# An SH2 Domain and a Three-Digit Address: Walking a Minibinder Interface

## The Two Partners

The target was the SH2 domain-containing protein from *Helobdella robusta*, and the binder was a helical minibinder of 92 residues.

Target: MLIRWYHGPITRQEAESRLRNEREGSYLIRNSESNRLDYSLSIKSSNGCVHLKIVTNHEGRFILGQCSQPFASVPKMIQYYTLNKLPIKGAEHMSLTFPVGY

Starting design: SLSIDEQLQRAVYYGNPPEGEVPLDDPEFKRALLAFLKALAEEYGDEDLAAAVEAAGGDKRKIARAILRVARLVKGTKYAAYMPNFYRRITQ

Here is the predicted structure of the unmutated complex.
């Protein structure tokens, strides 16, 4: 299956450009600028874009931000947060609603 | 009153600043985390730990020690998976 919401190693600024005209709840996954092996989630909110790093823990599992439950994969994390509220400041009461295709 | 799962969700929420925002000292996170840890200590019947959590206040070292004790108490439950992340967040 192709993963349409994964945009590769685009910058934070380019992610914001791709989300500029998208509706609230639109999102994409990109590589992190600080570490190409990490990911970042970029989300359109009411106040512009919000970005969260997706960090791999020492067991190889994925954490959204610093304190989320660990997930076995980024796709599983995305699936969970399409059904559950994002636990981040700046995107309160939002879920991952509209994947933005690459 | 908030359930344990609601307390957990608040601790995760306040512990997750947006990328590029890194609060060095976040009293909202500390309060939410302590409330969650206390609720766990009470639920699992460890009154001494509940008192230690209450006494920790904003002291990062006491909070970190409480996390380690709670992690042992809740081993095998879904709550155990969050403890390393809270520990790292409070000690970084």
């Amino acid at each position: 299956m192709l993963i349409r919401w994964y945009h590769g190693p685009i910058t934070r600024q380019e992610a914001e450009s791709r989300l500029r005209n998208e509706r609230e709840g639109s999102y994409l996954i990109r590589n992190s600028e600080s570490n190409r092996l990490d990911y970042s989630l970029s989300i359109k909110s009411s106040n512009g874009c919000v970005h969260l790093k997706i960090v791999t823990n020492h067991e190889g599992r994925f954490i959204l931000g610093q304190c989320s439950q660990p997930f076995a994969s980024v796709p599983k994390m995305i699936q969970y947060y399409t059904l559950n509220k994002l636990p981040i400041k700046g995107a309160e009461h939002m879920s991952l609603t509209f994947p933005v295709g690459y | 009153s908030l359930s344990i799962d609601e307390q957990l969700q608040r601790a995760v929420y306040y512990g997750n600043p947006p990328e590029g925002e890194v609060p060095l000292d976040d009293p909202e996170f500390k309060r939410a985390l302590l409330a969650f840890l206390k609720a766990l200590a009470e639920e699992y019947g460890d009154e001494d730990l509940a008192a230690a959590v209450e006494a920790a206040g904003g002291d990062k070292r006491k909070i970190a020690r409480a996390i380690l004790r709670v992690a042992r108490l809740v081993k095998g439950t879904k709550y155990a998976a969050y403890m390393p992340n809270f520990y790292r967040r409070i000690t970084q």

Every structure and every outcome described here was computed by a prediction model, and no experiment has confirmed any of them. SH2 domains are best known for recognising peptides that carry a phosphorylated tyrosine.

The binder met three neighbouring areas of the target. The first was polar and positively charged, with the target's Arg12 and Arg30 near Ser40, His51 and Leu52. The second was a loop running from Gly65 to Pro70, with Ile63 and Leu64 leading into it. The third was a short stretch containing Pro87, Ile88, Lys89 and Glu92. The binder reached these areas with its first helix, the loop after it, and its second and last helices.

Each mutant below was compared with the baseline, meaning the best design up to that point.

## The Loop After the First Helix

The first mutant carried a swap of Asn16 to Met, and it was predicted to be a looser binder of the target than the baseline, which stayed in place. Asn16 sat in the binder's loop, where its side chain hydrogen-bonded to the backbone of the target's Leu64, Gln66, Cys67 and Pro87 and lay against Gly65. The model could not place Met16 with confidence. Methionine's side chain is nonpolar and cannot replace those hydrogen bonds, which probably explains the loss.

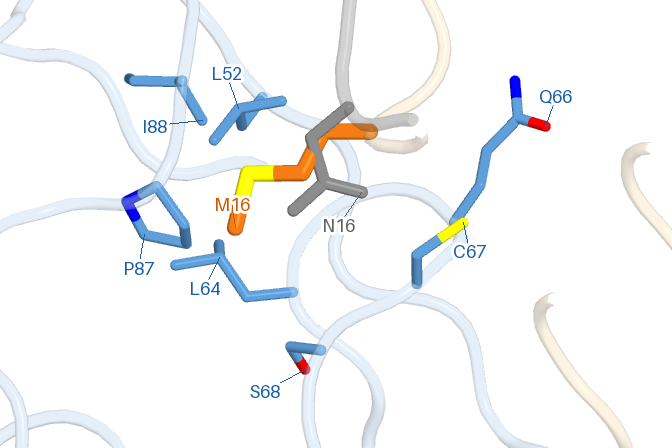
Asn16 to Met in the binder, with the old side chain in gray, the new one in orange and target residues, including Leu64, Gln66, Cys67 and Pro87, in blue; the mutant is laid onto the earlier design's pose. Here and below, any dashes link polar atoms that lie close in one sampled model; the description keeps to bonds found in a majority of the models.

For Gly15 to Ser, the model expected binding to fall, and the baseline was kept. Gly15 closed the binder's first helix, only lightly in contact with the target's Gln66 and Cys67. Ser15 had no reliable position in the model. Serine is small, but it is still larger than glycine, so a shortage of room is a reasonable guess.

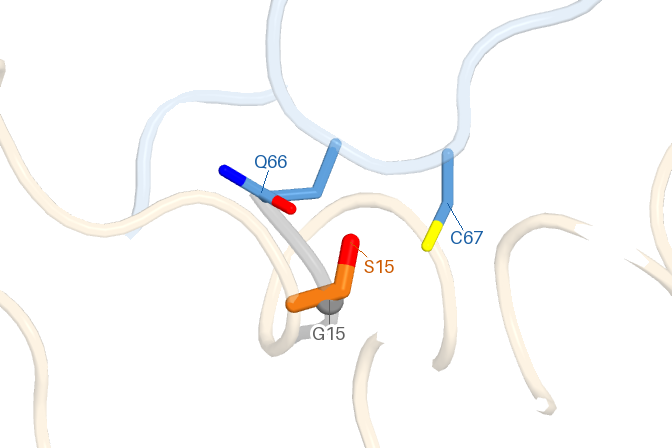
Gly15 to Ser in the binder, beside the target's Gln66 and Cys67.

When Pro17 to Val was introduced, the modelled complex became much tighter, and this mutant became the new baseline. Pro17 had made slight contact with the target's Leu52 and Gln66. Val17 made the same slight contacts and added one with Ile88. That is a small change for so large a predicted gain, and the contacts alone do not account for it.

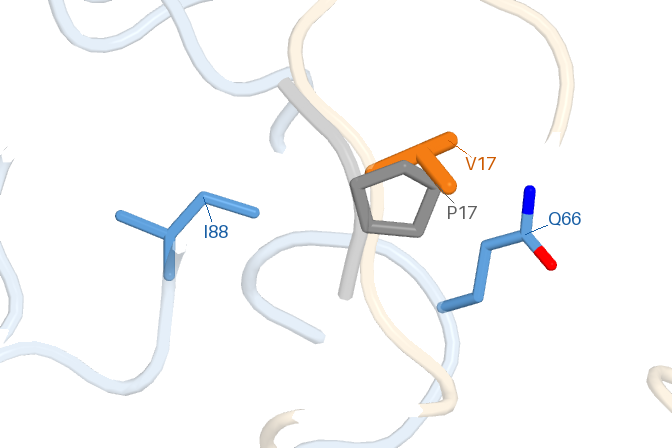
Pro17 to Val in the binder, near the target's Gln66 and Ile88.

Next came a double mutant, Glu19 to Gln with Ala81 to Lys, and it was predicted to bind less tightly than the baseline, which was retained. Glu19, in the loop, was the binder's main contact with the charged area. It formed a salt bridge with the target's Arg30, hydrogen-bonded to Ser40, made backbone hydrogen bonds to Arg12 and His51, and rested against His51 and Leu52. Gln19 kept the hydrogen bonds but lost the salt bridge and the contact with Leu52. In the last helix, Ala81 had touched Pro70, and Lys81 touched both Gln69 and Pro70. The backbone of Val17 also gained a hydrogen bond to Gln66. Glutamine has no charge to offer an arginine, which may explain the drop, but the two swaps were not tested apart.

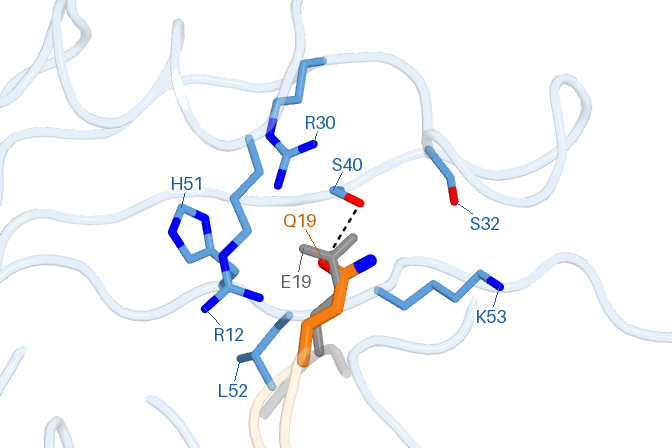
Glu19 to Gln in the binder, facing the target's Arg12, Arg30, Ser40, His51 and Leu52.

## The Last Helix

For Asn85 to Lys together with Phe86 to Leu, the model expected binding to fall steeply, so the baseline was unchanged. Asn85 had lain against the target's Ile63 while its side chain hydrogen-bonded to the backbone of Ser68. Its neighbour Phe86 had covered Cys67. Neither Lys85 nor Leu86 could be placed with confidence. The mutant put a longer, charged side chain near Ile63 and removed an aromatic ring near Cys67. Either change could have hurt, and the pair cannot show which mattered more.

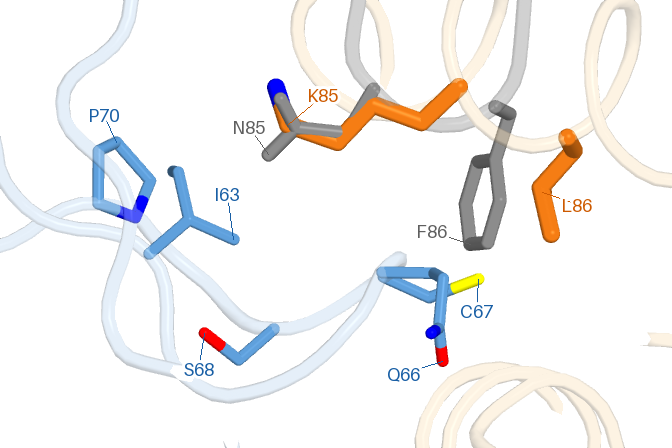
Asn85 to Lys and Phe86 to Leu in the binder, near the target's Ile63, Cys67 and Ser68.

## Along the Loop Again

When Leu24 to Glu was introduced, the modelled complex was tighter, and the mutant became the baseline. Residue 24 lay further along the binder's loop, and neither Leu24 nor Glu24 had a steady contact with the target. The one change recorded at the interface was elsewhere: Asn85 now also lay against Cys67. The contacts therefore offer little explanation for the gain.

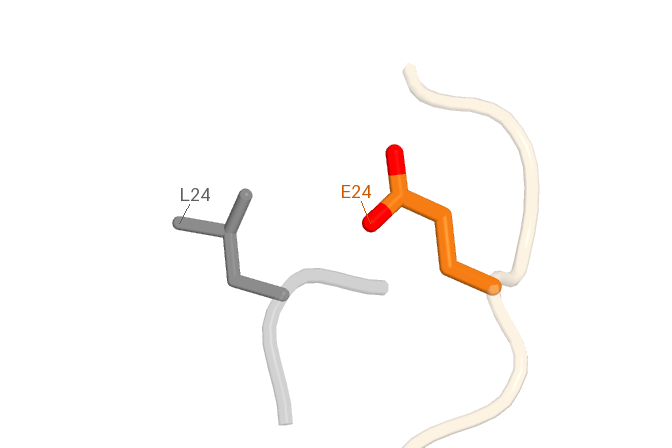
Leu24 to Glu in the binder, with the old binder laid onto the new pose and no target residue close enough to be drawn.

Pro18 to Gly was evaluated next, and the resulting mutant was predicted to bind about as tightly as the baseline, which was not replaced. Pro18 had rested against the target's Ile88. Gly18, with no side chain to speak of, made only faint contact with His51, Leu52 and Ile88. Elsewhere, the side chain of Asn16 gained a hydrogen bond to the backbone of Leu64, and Gln92 gained one to Gln66. These may have offset the lost contact.

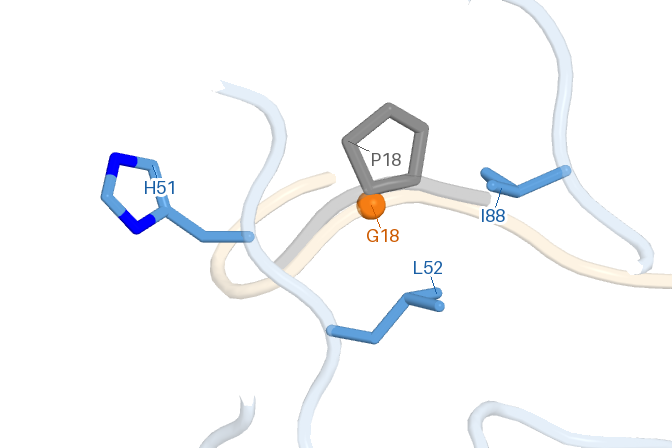
Pro18 to Gly in the binder, near the target's His51, Leu52 and Ile88.

For Asn16 to Met, now made in the improved baseline, the model expected binding to fall sharply, and the baseline stood. In this background, the side chain of Asn16 hydrogen-bonded to the backbone of the target's Gln66, Cys67 and Pro87 and lay against Gly65. Met16 again lacked a trustworthy position. The likely reason is also the same: a nonpolar side chain cannot satisfy polar backbone groups.

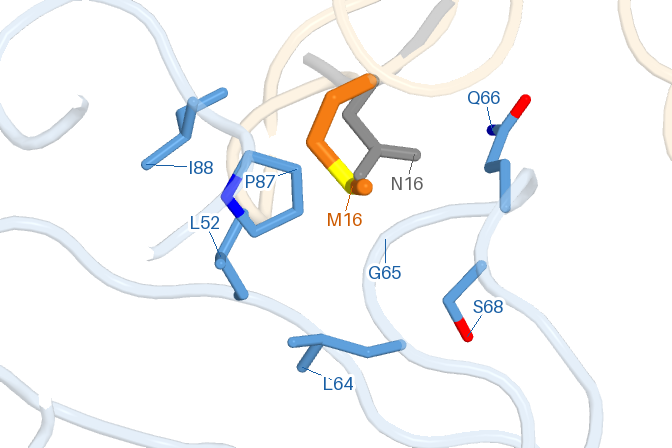
Asn16 to Met in the binder, near the target's Gly65, Gln66 and Pro87.

When Glu19 to Tyr was introduced, the modelled complex was much weaker, and the baseline was kept. Glu19 still had its salt bridge with Arg30, its hydrogen bonds to Arg12, Ser40 and His51, and its contacts with His51 and Leu52. Tyr19 could not be placed reliably. Tyrosine is bulkier than glutamate and carries no negative charge, so it was probably a poor partner for the arginines.

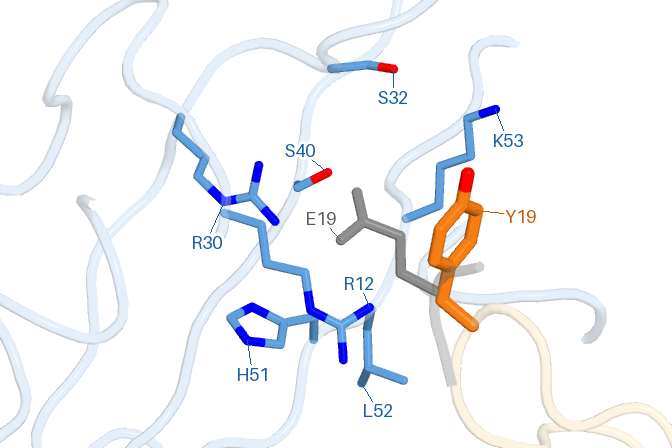
Glu19 to Tyr in the binder, facing the target's Arg12, Arg30, Ser40 and His51.

## The Face of the First Helix

The following mutant combined Gln7 to Leu with Tyr13 to Leu, and it was predicted to be a much tighter binder than the baseline, whose place it took. Both residues were in the binder's first helix. Residue 7 had no steady contact with the target before or after the swap. Tyr13 had lain against the target's Ile88, Lys89 and Glu92, and Leu13 kept those contacts while adding Pro87. Asn16 also regained its side-chain hydrogen bond to the backbone of Leu64, and Pro23 came to rest on Gln66. A nonpolar leucine suits Pro87 and Ile88, but this mutant alone could not divide the gain between its two swaps.

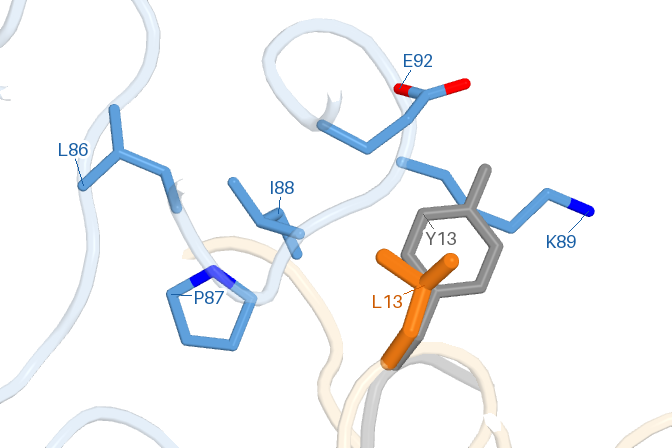
Tyr13 to Leu in the binder, near the target's Pro87, Ile88, Lys89 and Glu92.

For Leu13 to Tyr, which restored the earlier residue while keeping Leu7, the model expected binding to fall sharply, and the baseline remained. This isolated position 13 and showed a strong predicted preference for leucine there. Tyr13 touched the same four target residues as Leu13, so its own contacts do not explain the loss. The differences lay around it. Val12 gained contact with Pro87, but Tyr14 lost Lys89, Phe29 lost Cys67, and Asn16 lost its hydrogen bond to the backbone of Leu64. The larger aromatic side chain may have disturbed its neighbours.

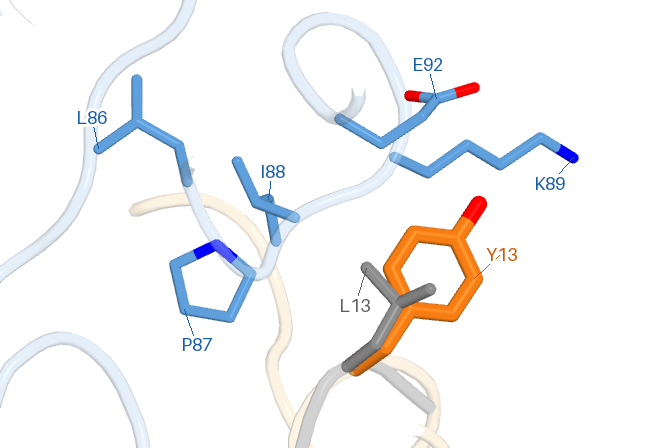
Leu13 to Tyr in the binder, near the target's Pro87, Ile88, Lys89 and Glu92.

When Gly15 to Ser was introduced into this baseline, the modelled complex was much weaker, and the swap was not carried forward. This time Ser15 was placed, lying against the target's Cys67, which Gly15 had only grazed. Meanwhile Asn16 lost its hydrogen bond to the backbone of Leu64, and Phe29 lost its contact with Cys67. The added side chain probably took up space that the neighbouring contacts needed.

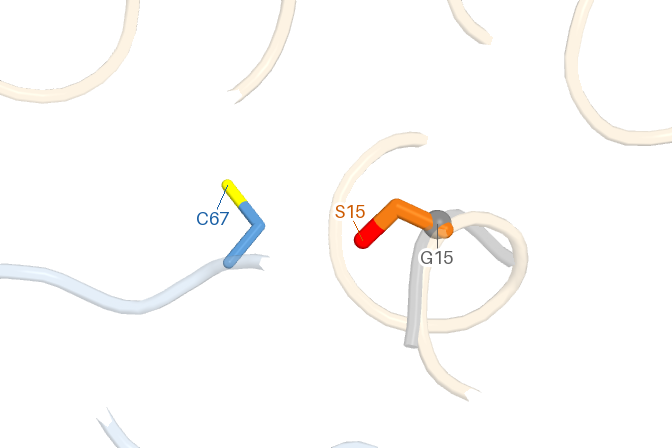
Gly15 to Ser in the binder, beside the target's Cys67.

A further double mutant joined Tyr14 to Phe with Asn85 to Leu, and it was predicted to be a looser binder than the baseline, which held its place. Tyr14 and Phe14 both lay against the target's Lys89. Leu85 kept its contact with Ile63 but lost the one with Cys67, along with the side-chain hydrogen bond to the backbone of Ser68. Phe29 also moved off Cys67. Leucine cannot make the hydrogen bond that asparagine made, which is a plausible cause, although the swap at residue 14 was not ruled out.

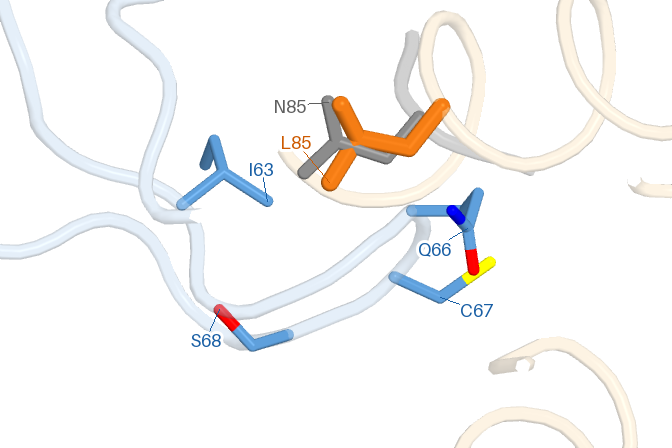
Asn85 to Leu in the binder, near the target's Ile63, Cys67 and Ser68.

For Val17 to Leu, the model expected binding to fall sharply, and the baseline was left as it was. The backbone of Val17 had hydrogen-bonded to the target's Gln66. Leu17 lost that bond and made only light contact with Leu52, Gln66 and Ile88. Pro23 lost Gln66, and Phe29 lost Cys67. Leucine is also nonpolar but larger than valine, so size is the likelier problem.

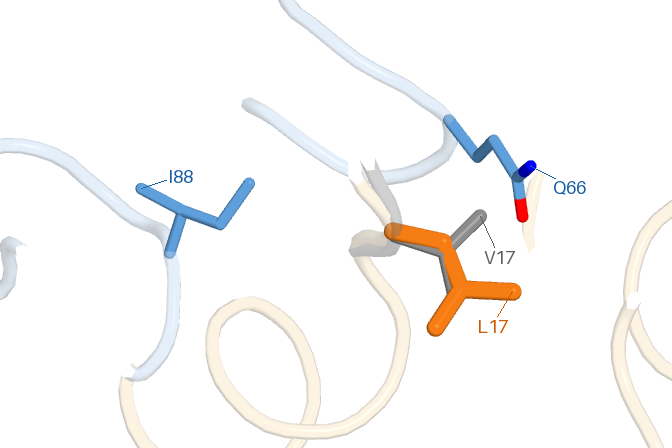
Val17 to Leu in the binder, near the target's Gln66 and Ile88.

## The Second Helix and Its Neighbour

When Glu28 to Arg and Phe29 to Tyr were introduced together, the modelled complex was essentially no different, and the baseline was retained. Glu28 had formed a salt bridge with the target's Lys89, whereas Arg28 placed a like charge near it. Tyr29 kept the contact with Cys67 that Phe29 had made, as might be expected of another aromatic residue. The contacts do not show why losing the salt bridge carried no net cost.

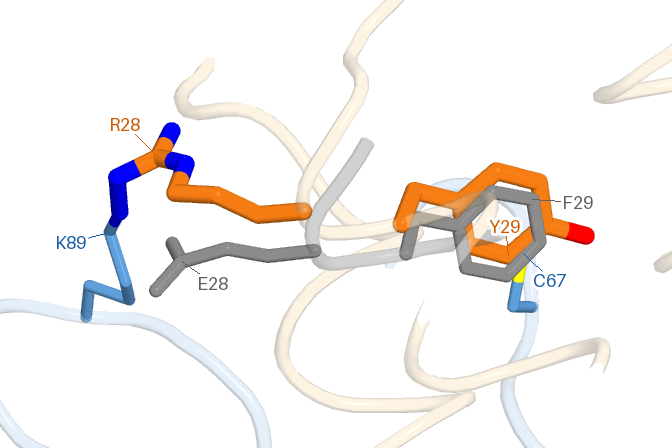
Glu28 to Arg and Phe29 to Tyr in the binder, near the target's Lys89 and Cys67.

The last mutant paired Phe29 to Leu with Ala81 to Phe, and it was predicted to be a much looser binder than the baseline, which therefore stood. Leu29 had no steady contact with the target, so the one with Cys67 was gone. Phe81 still touched Pro70, as Ala81 had. Asn85 lost its contact with Ile63, and Arg89 lost its contact with Gln66. The smaller, nonaromatic Leu29 may have left Cys67 uncovered, but the bulk added at residue 81 could also have contributed.

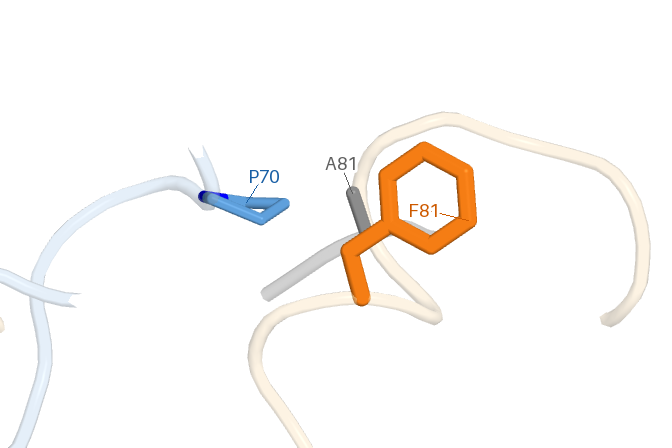
Ala81 to Phe in the binder, beside the target's Pro70.

The best design overall was thus the one carrying Leu7, Leu13, Val17 and Glu24, and it was predicted to bind far more tightly than the starting design.

Final design: SLSIDELLQRAVLYGNVPEGEVPEDDPEFKRALLAFLKALAEEYGDEDLAAAVEAAGGDKRKIARAILRVARLVKGTKYAAYMPNFYRRITQ

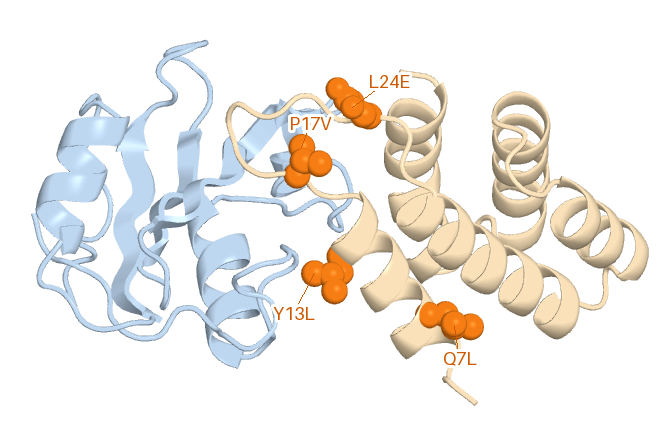
The whole final complex, with the target in pale blue, the binder in pale orange and the side chains that differ from the start as orange spheres.

## What This Target Wants from a Binder

The predictions favor a negative charge at binder residue 19, facing the target's Arg12 and Arg30. Tyrosine there was costly, and glutamine did worse in a paired test. At residue 16 they favor asparagine, whose side chain can hydrogen-bond to the target's exposed backbone around Gln66 and Cys67; methionine failed to replace it in two backgrounds. Residue 15 should stay glycine, since even serine was predicted to weaken binding both times.

Size matters along the nonpolar stretch. Valine was preferred over both proline and leucine at residue 17, and leucine over tyrosine at residue 13, near Pro87 and Ile88. Residue 18 was more forgiving, with glycine about as good as proline.

Other lessons are less certain because swaps came together. Asparagine at residue 85 looks valuable, since both mutants that replaced it were predicted to be weaker. An aromatic residue at 29 seems to suit Cys67, and Phe86 may do so too. Glutamate was favored over leucine at residue 24 without touching the target, a reminder that contacts do not explain everything. The separate effects of residues 7, 14, 28 and 81 remain open.

The main things to avoid are losing the charge at residue 19, putting a nonpolar side chain at residue 16, and adding bulk at residues 15 and 17.